# Design review: a minibinder against a DUF1492 protein

The target is a DUF1492 domain-containing protein from Eubacteriales, possibly a single domain of it. The site is a helical surface, with hydrophobic side chains flanked by polar and charged ones, and an adjoining loop.

Target sequence: MEYNDKVHWLRRYLDAQRRERVLAEEVERLRAEAERVTPLLSGMPGSGPNADKLPAAVGRIIDAQQQLEAQINCCHAIRREVVAAINTVTDDRQHEILHRRYILGQRWERIAVDMDLVLRWIYRIHRRAVCDLAI

Starting binder, 71 residues in three helices: DEEEYKRERKELNSLADRAKKKFRKRGDSEVIKQMISLIEKLGKFNTIESIKRGIKDLKLILKFIDALDNQ

Folding the sequences together gives this model.
């Protein structure tokens, strides 16, 4: 696999997490919508022209939550794969950079500060680490 | 962890049972049957985060049915 393909492969966990966050936001949006319409209902469920609005609103929340749960499970599986690959790295600095970048999602500048290295050296160590990964 | 999961599962099940009981007490219309079915779907989630979200949903549902009792 070429260098850019390895970087893309390593980014799979953070990309999956971003999709999970978008789905979680959709669940919260749907819940807020259900809360807004609930006080407008009158009488018993099953009465009047708005009778099916509560089941419909709750159904949309549950459908979105099913998609979110599938994405959470997908994130867990991808995390295990990416962590396993990073853990094959024996050089301590290479390992720390890969973990901070691809598991913790840290920006390059944060990694440089926390490791007390200039940014150019972080990029150099990272490039060598990725090139040497057997993926 | 396993203890947190058991605690949240127990709460979800308790709220689900209470919500289903309140809906059944109000009748057996198609809307009521739909709500009971949706509450049962909430019990099928298997991650701690999804169970916590299900608890929020059940509290929303209970808030609705309790408000109908006060009108």
């Amino acid at each position: 696999m070429e260098y850019n393909d390895k970087v893309h492969w390593l980014r799979r966990y953070l990309d999956a997490q971003r999709r999970e966050r978008v789905l979680a936001e959709e669940v919260e949006r749907l819940r807020a919508e259900a809360e807004r319409v609930t006080p407008l209902l009158s009488g018993m469920p099953g009465s009047g022209p708005n009778a099916d609005k509560l089941p419909a609103a709750v159904g949309r929340i549950i459908d979105a939550q099913q998609q979110l749960e599938a994405q959470i499970n997908c994130c867990h599986a991808i995390r295990r794969e990416v962590v396993a690959a990073i853990n094959t790295v024996t050089d301590d600095r290479q390992h720390e950079i890969l973990h901070r970048r691809y598991i913790l999602g840290q920006r390059w500048e944060r990694i440089a500060v926390d490791m007390d290295l200039v940014l150019r050296w972080i990029y150099r160590i990272h490039r060598r680490a990725v090139c040497d990964l057997a993926i | 962890d396993e203890e947190e999961y058991k605690r949240e599962r127990k709460e979800l099940n308790s709220l689900a049972d209470r919500a289903k009981k309140k809906f059944r007490k109000r009748g057996d219309s198609e809307v009521i049957k739909q709500m009971i079915s949706l509450i049962e779907k909430l019990g099928k989630f298997n991650t701690i985060e999804s169970i916590k979200r299900g608890i929020k949903d059940l509290k929303l549902i209970l808030k609705f049915i309790d408000a109908l009792d006060n009108q």

All structures and binding effects here are model predictions, and experiments might show something different. Each mutant is made from the running best and compared with it, beginning with the starting binder.

## L38S+R53F

Binder Leu38, in helix 2, rests on target Pro55, Val58, Gly59 and Ile62, while binder Arg53, in helix 3, meets target Leu68. My read on this pair is a predicted loss in affinity, and it is dropped. Phe53 adds contacts with target Val27, Arg31 and Gln65, but Ser38 only grazes the hydrophobic patch that leucine covered. Either substitution could be responsible.

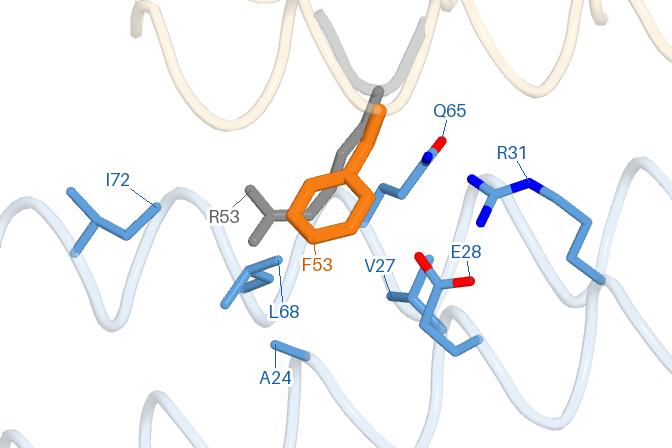
R53F near target Val27, Gln65 and Leu68, with the old side chain gray, the new one orange and target residues blue. Dashes in these pictures mark polar contacts in a single prediction; the text goes by what most predictions agree on, which may be fewer bonds.

## K41Q+L60I

Binder Lys41, in helix 2, lies against target Ile62, and binder Leu60, in helix 3, against target Glu35. Following these substitutions, the target is predicted to be bound worse than by the running best, which stays. Ile60 reaches target Arg31 as well as Glu35, but Gln41 only brushes the target. The binder loop between helices 2 and 3 loses its backbone hydrogen bonds to target Glu69, a plausible cause.

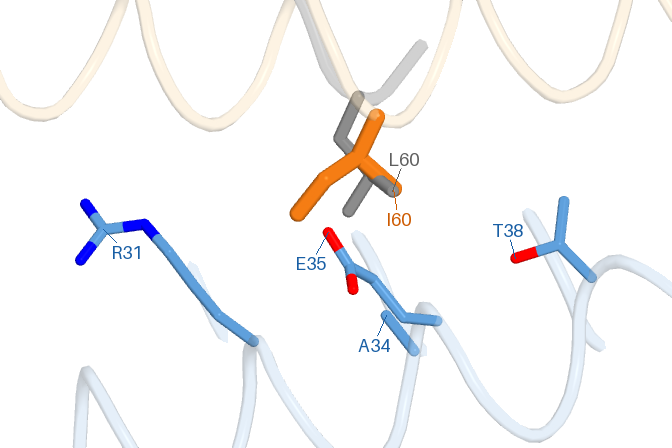
L60I beside target Arg31 and Glu35.

## N46S+L60Q

Binder Asn46, in that loop, bonds through its backbone to target Glu69, and binder Leu60 touches target Glu35. The predicted effect is much weaker binding, and the mutant is discarded. It cannot be placed reliably on the target, so there are no contacts to explain the loss.

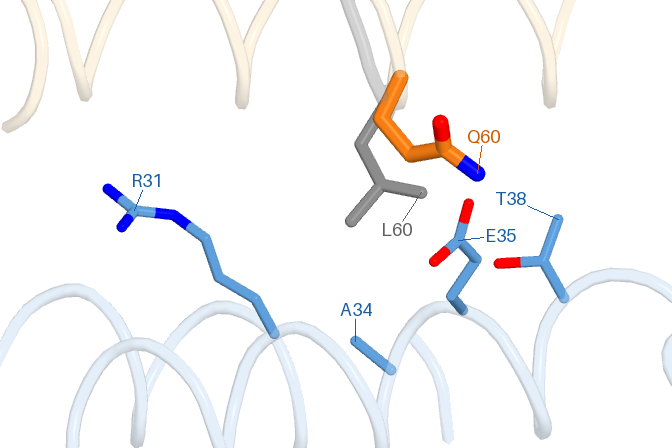
L60Q with target Ala34, Glu35 and Thr38.

## R26L+F64Y

Binder Arg26, in helix 1, touches target Met44, and binder Phe64, in helix 3, sits among target Thr38, Leu41 and Leu54. This pair makes for a worse predicted binder and is not kept. Both new side chains retain those neighbours and add target Pro45, so the contacts do not explain the decline.

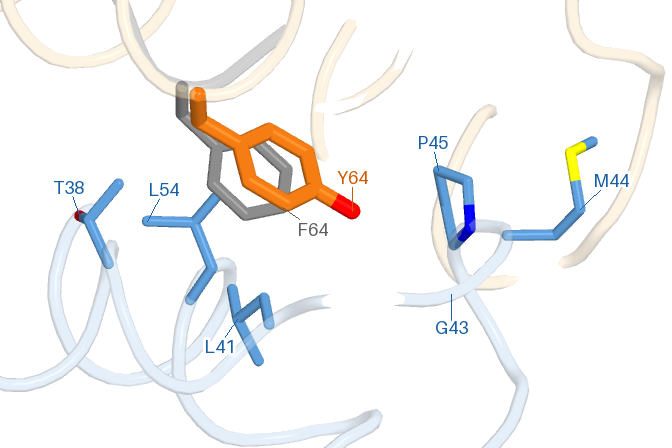
F64Y among target Thr38, Leu41, Pro45 and Leu54.

## L38G+F64D

Binder Leu38 covers the patch around target Val58, and binder Phe64 the one around target Leu54. With both replaced, the modelled grip loosens greatly, and the pair is dropped. No dependable bound arrangement emerges. Glycine may strip away packing and destabilize helix 2, while aspartate would bring a charge to a largely nonpolar surface.

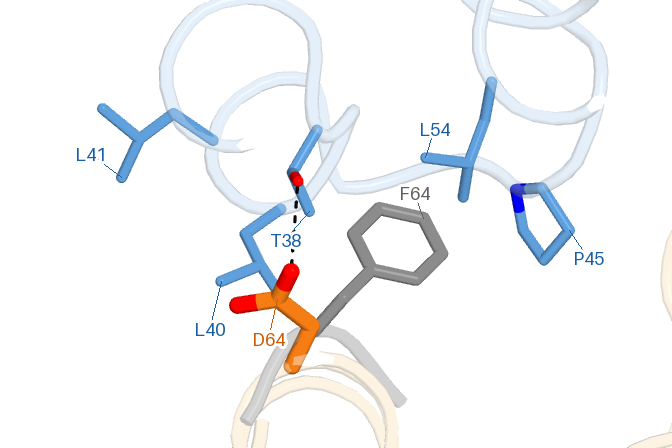
F64D with target Thr38, Leu41 and Leu54.

## T47N+D57Y

Binder Thr47, in the loop, makes a backbone hydrogen bond to target Glu69. Binder Asp57, in helix 3, forms a salt bridge with target Arg31 and a hydrogen bond with target Gln65. I read this mutant as a predicted loss in affinity, so the running best stands. Tyr57 keeps the Gln65 bond and spreads over target Val27, Arg31 and Ile61. The salt bridge and the loop's backbone bonds to Glu69 disappear, which may outweigh the added packing.

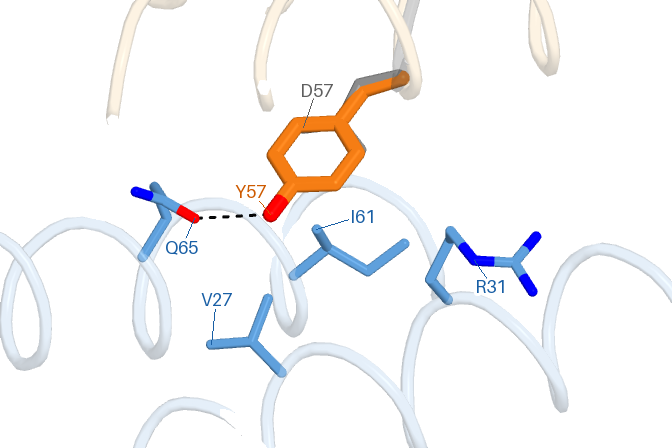
D57Y among target Val27, Arg31, Ile61 and Gln65.

## L42I+R53H

Binder Leu42, in helix 2, touches target Ile62, and binder Arg53 touches target Leu68. After these substitutions, the target is expected to be bound about as well as before, and neither is adopted. Both contacts survive, which may explain the tolerance, and His53 also meets target Gln65. Binder Thr47 loses its backbone bond to target Glu69 without an evident net cost.

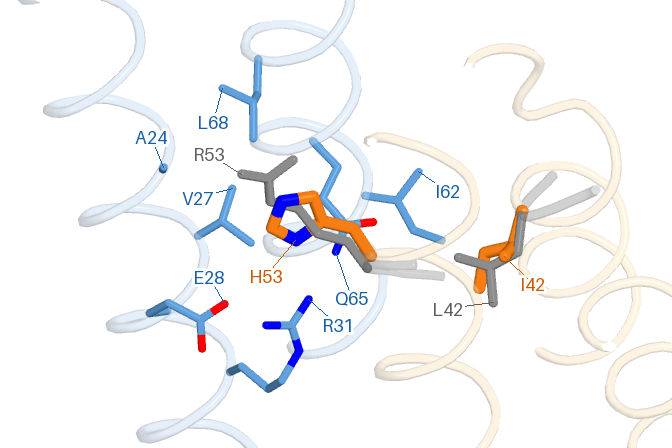
R53H and L42I near target Ile62, Gln65 and Leu68.

## G54S+D57V

Binder Gly54, in helix 3, has no stable target contact, while binder Asp57 pairs with target Arg31 and Gln65. The predicted effect is much stronger binding, and this mutant becomes the running best.

Ser54 takes over the hydrogen bond to Gln65, and Val57 settles against target Ile61, giving up the salt bridge. The pair plausibly keeps Gln65 satisfied while sparing the cost of stripping water from a carboxylate beside a hydrophobic surface. Replacing glycine may also steady the helix. Neither substitution can be credited alone.

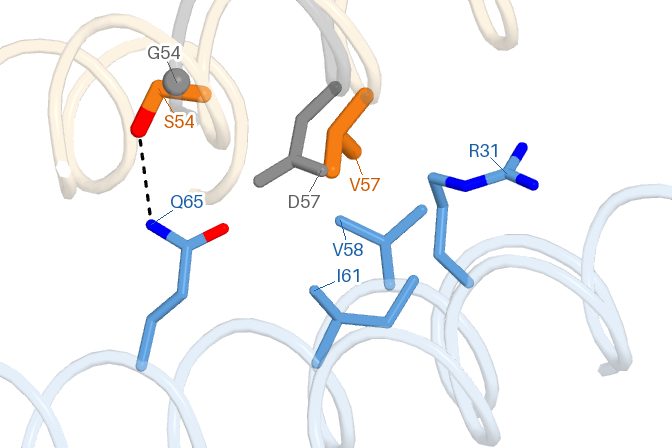
D57V and G54S facing target Val58, Ile61 and Gln65.

## V31T+F64Y

Binder Val31, in helix 2, meets target Pro45 and Gly46, and binder Phe64 now touches target Thr38, Leu41, Pro45 and Leu54. Predicted binding comes out essentially unchanged, and the pair is not kept. Thr31 shifts to target Ala51, while Tyr64 retains Thr38 and Leu54. Contact with the target loop thins, suggesting that some of it is dispensable.

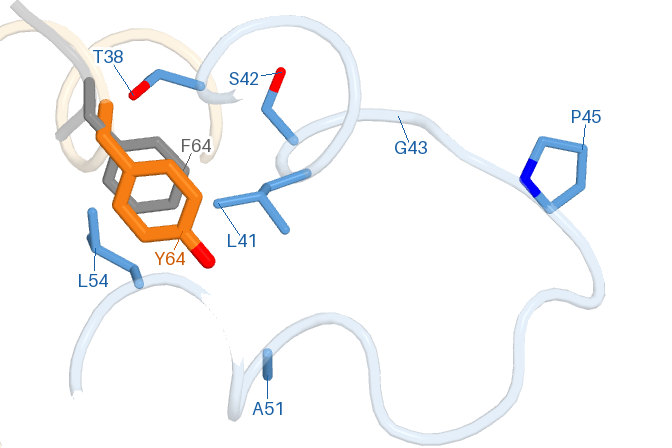
F64Y near target Thr38, Leu41 and Leu54.

## F45Y+K56Y

Binder Phe45, in the loop, lies across target Ile62, Gln65, Gln66 and Glu69, and binder Lys56, in helix 3, touches target Arg31. Once both become tyrosine, the computed grip is greatly loosened, and the mutant is discarded. Tyr56 gains a hydrogen bond to target Glu35, but Tyr45 keeps only Gln66, and the loop's backbone bonds to Glu69 vanish. The added hydroxyl may displace the binder loop, though K56Y could share the blame.

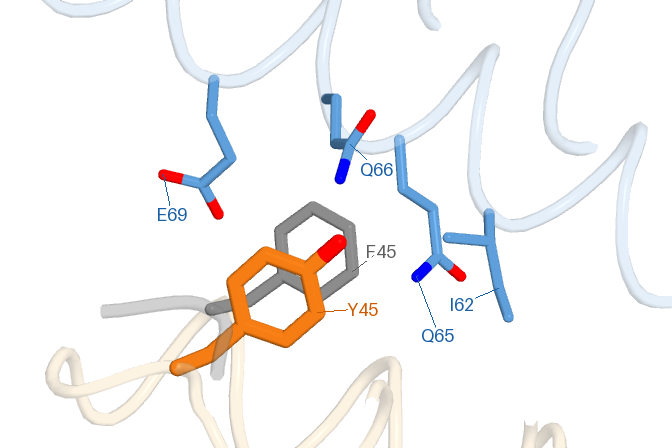
F45Y beside target Ile62, Gln65, Gln66 and Glu69.

## I32A+K41M

In helix 2, binder Ile32 touches target Met44, and binder Lys41 touches target Ile62. My read is no real difference in predicted affinity, so the running best stays. Ala32 loses its contact, while Met41 holds on to Ile62. This suggests that lysine's hydrocarbon stem matters more here than its charge.

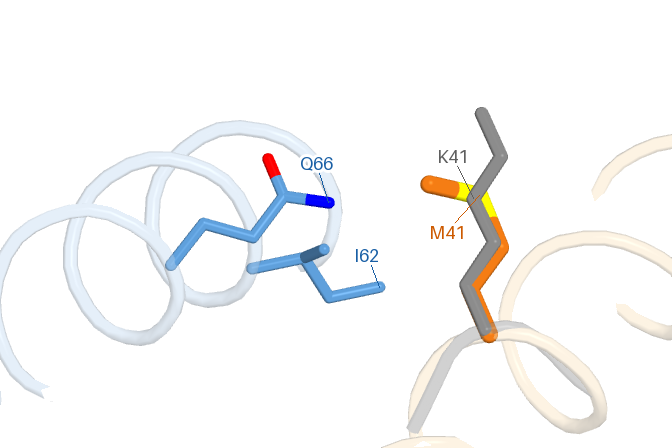
K41M near target Ile62 and Gln66.

## R24E+E30P

Neither binder Arg24, in helix 1, nor binder Glu30, at the start of helix 2, consistently touches the target. Following these substitutions, the target is expected to be bound about as well as by the running best, and neither is retained. The new residues also stay off the interface, and proline is often tolerated in a helix's first turn.

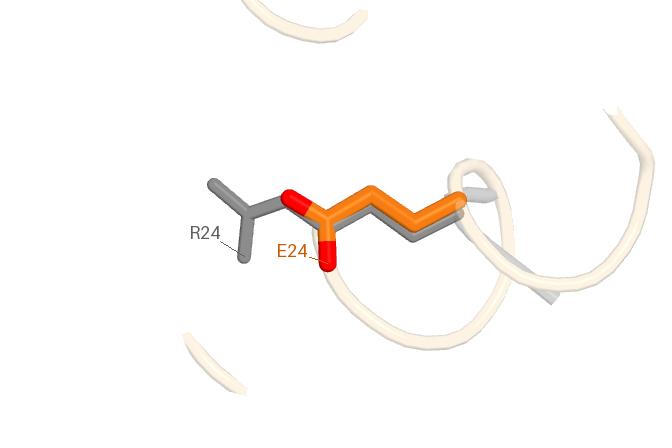
R24E, with no target residue close enough to draw.

## S50V+L60I

Binder Ser50, early in helix 3, only skims target Gln65, Glu69 and Ile72, and binder Leu60 rests on target Ala34 and Glu35. Binding is predicted to get stronger, and this mutant becomes the running best.

Val50 fits against target Gln65, Leu68 and Glu69, and Ile60 against target Glu35 and Thr38. Binder Glu49 also gains target Ile72, and binder Val57 gains target Val58. Valine filling a loosely occupied space is an appealing explanation, especially as L60I appeared earlier in a losing pair, but neither substitution is isolated.

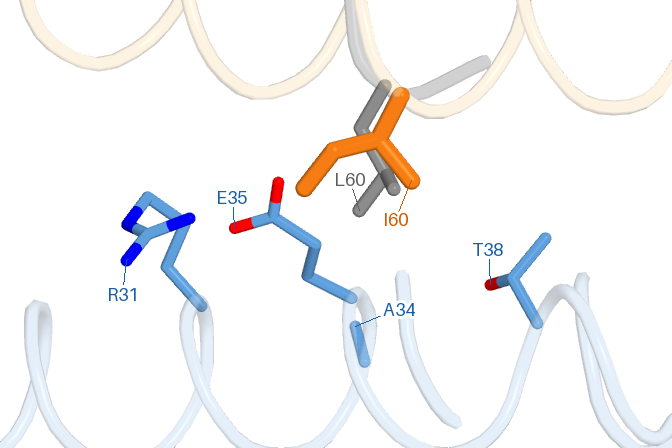
L60I beside target Ala34, Glu35 and Thr38.

## V50S+S54G

These reversions replace binder Val50, which contacts target Gln65, Leu68 and Glu69, and binder Ser54, which bonds to Gln65. They make for a worse predicted binder, so Val50 and Ser54 stay. Ser50 keeps only Gln65, and Gly54 makes no lasting contact. Binder Arg53 picks up a hydrogen bond to Gln65, apparently too little to compensate.

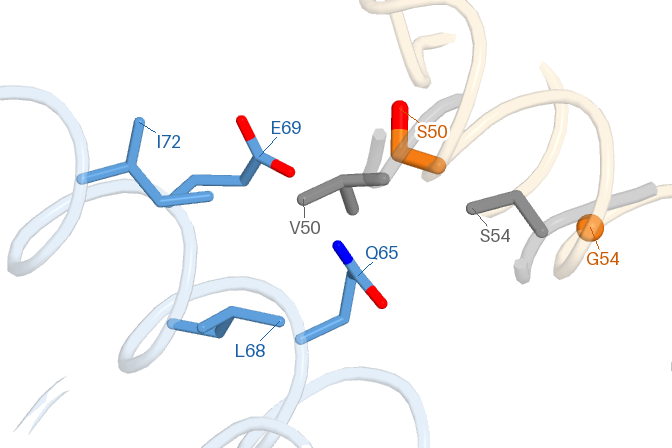
V50S and S54G near target Gln65, Leu68 and Glu69.

## S29F+I32W

Binder Ser29, in the loop before helix 2, has no regular target partner, and binder Ile32 touches target Met44. With both made aromatic, the modelled grip stays about as it was, and the pair is not adopted. Both rings reach target Pro45, but contacts with target Met44 and Gly46 are lost, probably an even trade.

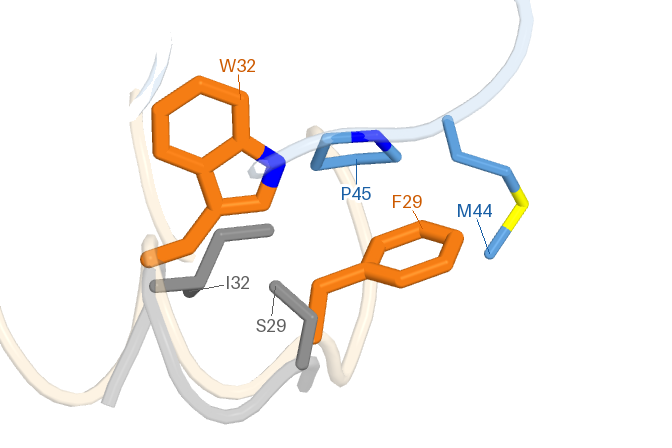
I32W and S29F beside target Met44 and Pro45.

## F23M+R53F

Binder Phe23, in helix 1, touches target Met44, and binder Arg53 touches target Leu68. I read this as a loss in computed affinity, and the running best stands. Phe53 adds target Val27 and Glu28, while binder Met23, Arg26 and Val31 disengage from the target loop. Similar loop losses are tolerated elsewhere, so the cause may instead be R53F or altered packing within the binder.

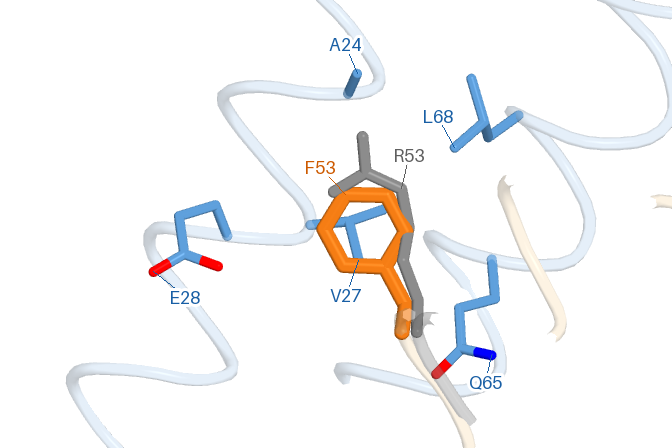
R53F near target Val27, Glu28 and Leu68.

## N46R+F64S

Binder Asn46 bonds through its backbone to target Glu69, and binder Phe64 contacts target Thr38, Leu41, Pro45 and Leu54. After these substitutions, the target is predicted to be bound about as well as by the running best, which is retained. Arg46 preserves the backbone bond, while Ser64 scarcely reaches Leu54. The ring may matter less than its contacts imply, unless arginine offsets its loss.

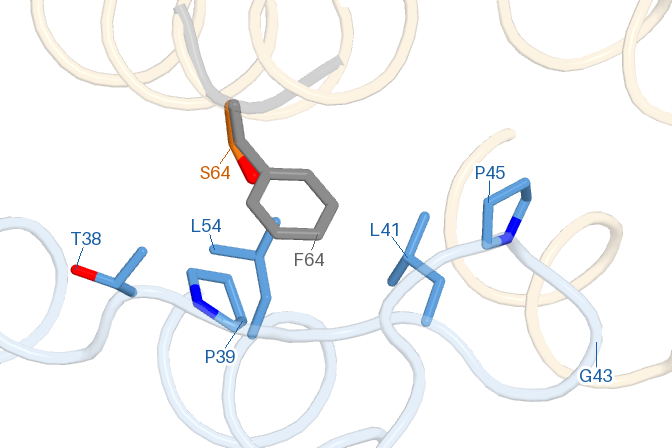
F64S among target Thr38, Leu41, Pro45 and Leu54.

## S50V+G54S+D57V+L60I

The overall best design carries these four substitutions, all in helix 3, and is predicted to bind far better than the starting binder.

Final sequence: DEEEYKRERKELNSLADRAKKKFRKRGDSEVIKQMISLIEKLGKFNTIEVIKRSIKVLKIILKFIDALDNQ

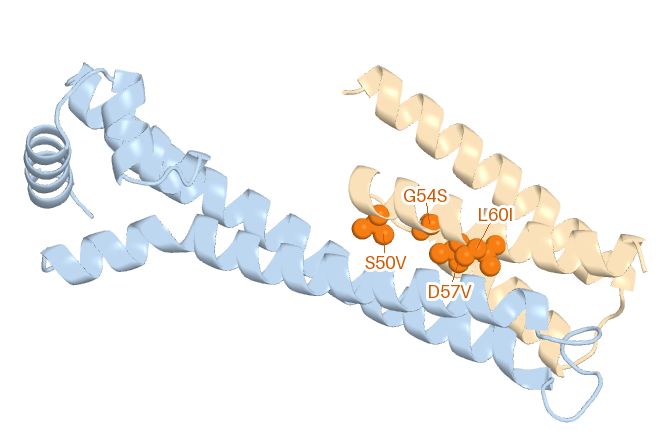
The final complex, with the target pale blue, the binder pale orange and side chains that differ from the start as orange spheres.

## What this target wants from a binder

The predictions favor compact side chains along the target helix running from Val58 to Glu69. On the binder, that means valines at 50 and 57, a small hydrogen-bonding serine at 54 for target Gln65, and isoleucine at 60 toward target Glu35 and Thr38. They also favor keeping binder Leu38 on the hydrophobic patch and Phe45 in the loop whose backbone bonds to target Glu69. Since substitutions came in pairs, these individual roles are inferences.

Binder positions 24, 29 to 32 and 42 appear more forgiving. Position 64 accepts tyrosine or serine in some combinations, and extra bulk against the target loop brings no predicted gain.

The predictions argue against serine or glycine at binder position 38, tyrosine at 45 together with 56, phenylalanine at 53, glutamine at 60 and aspartate at 64. Every mutant seen to lose the backbone bond from binder position 46 to target Glu69 also has weaker predicted binding, so that loop's geometry is worth preserving.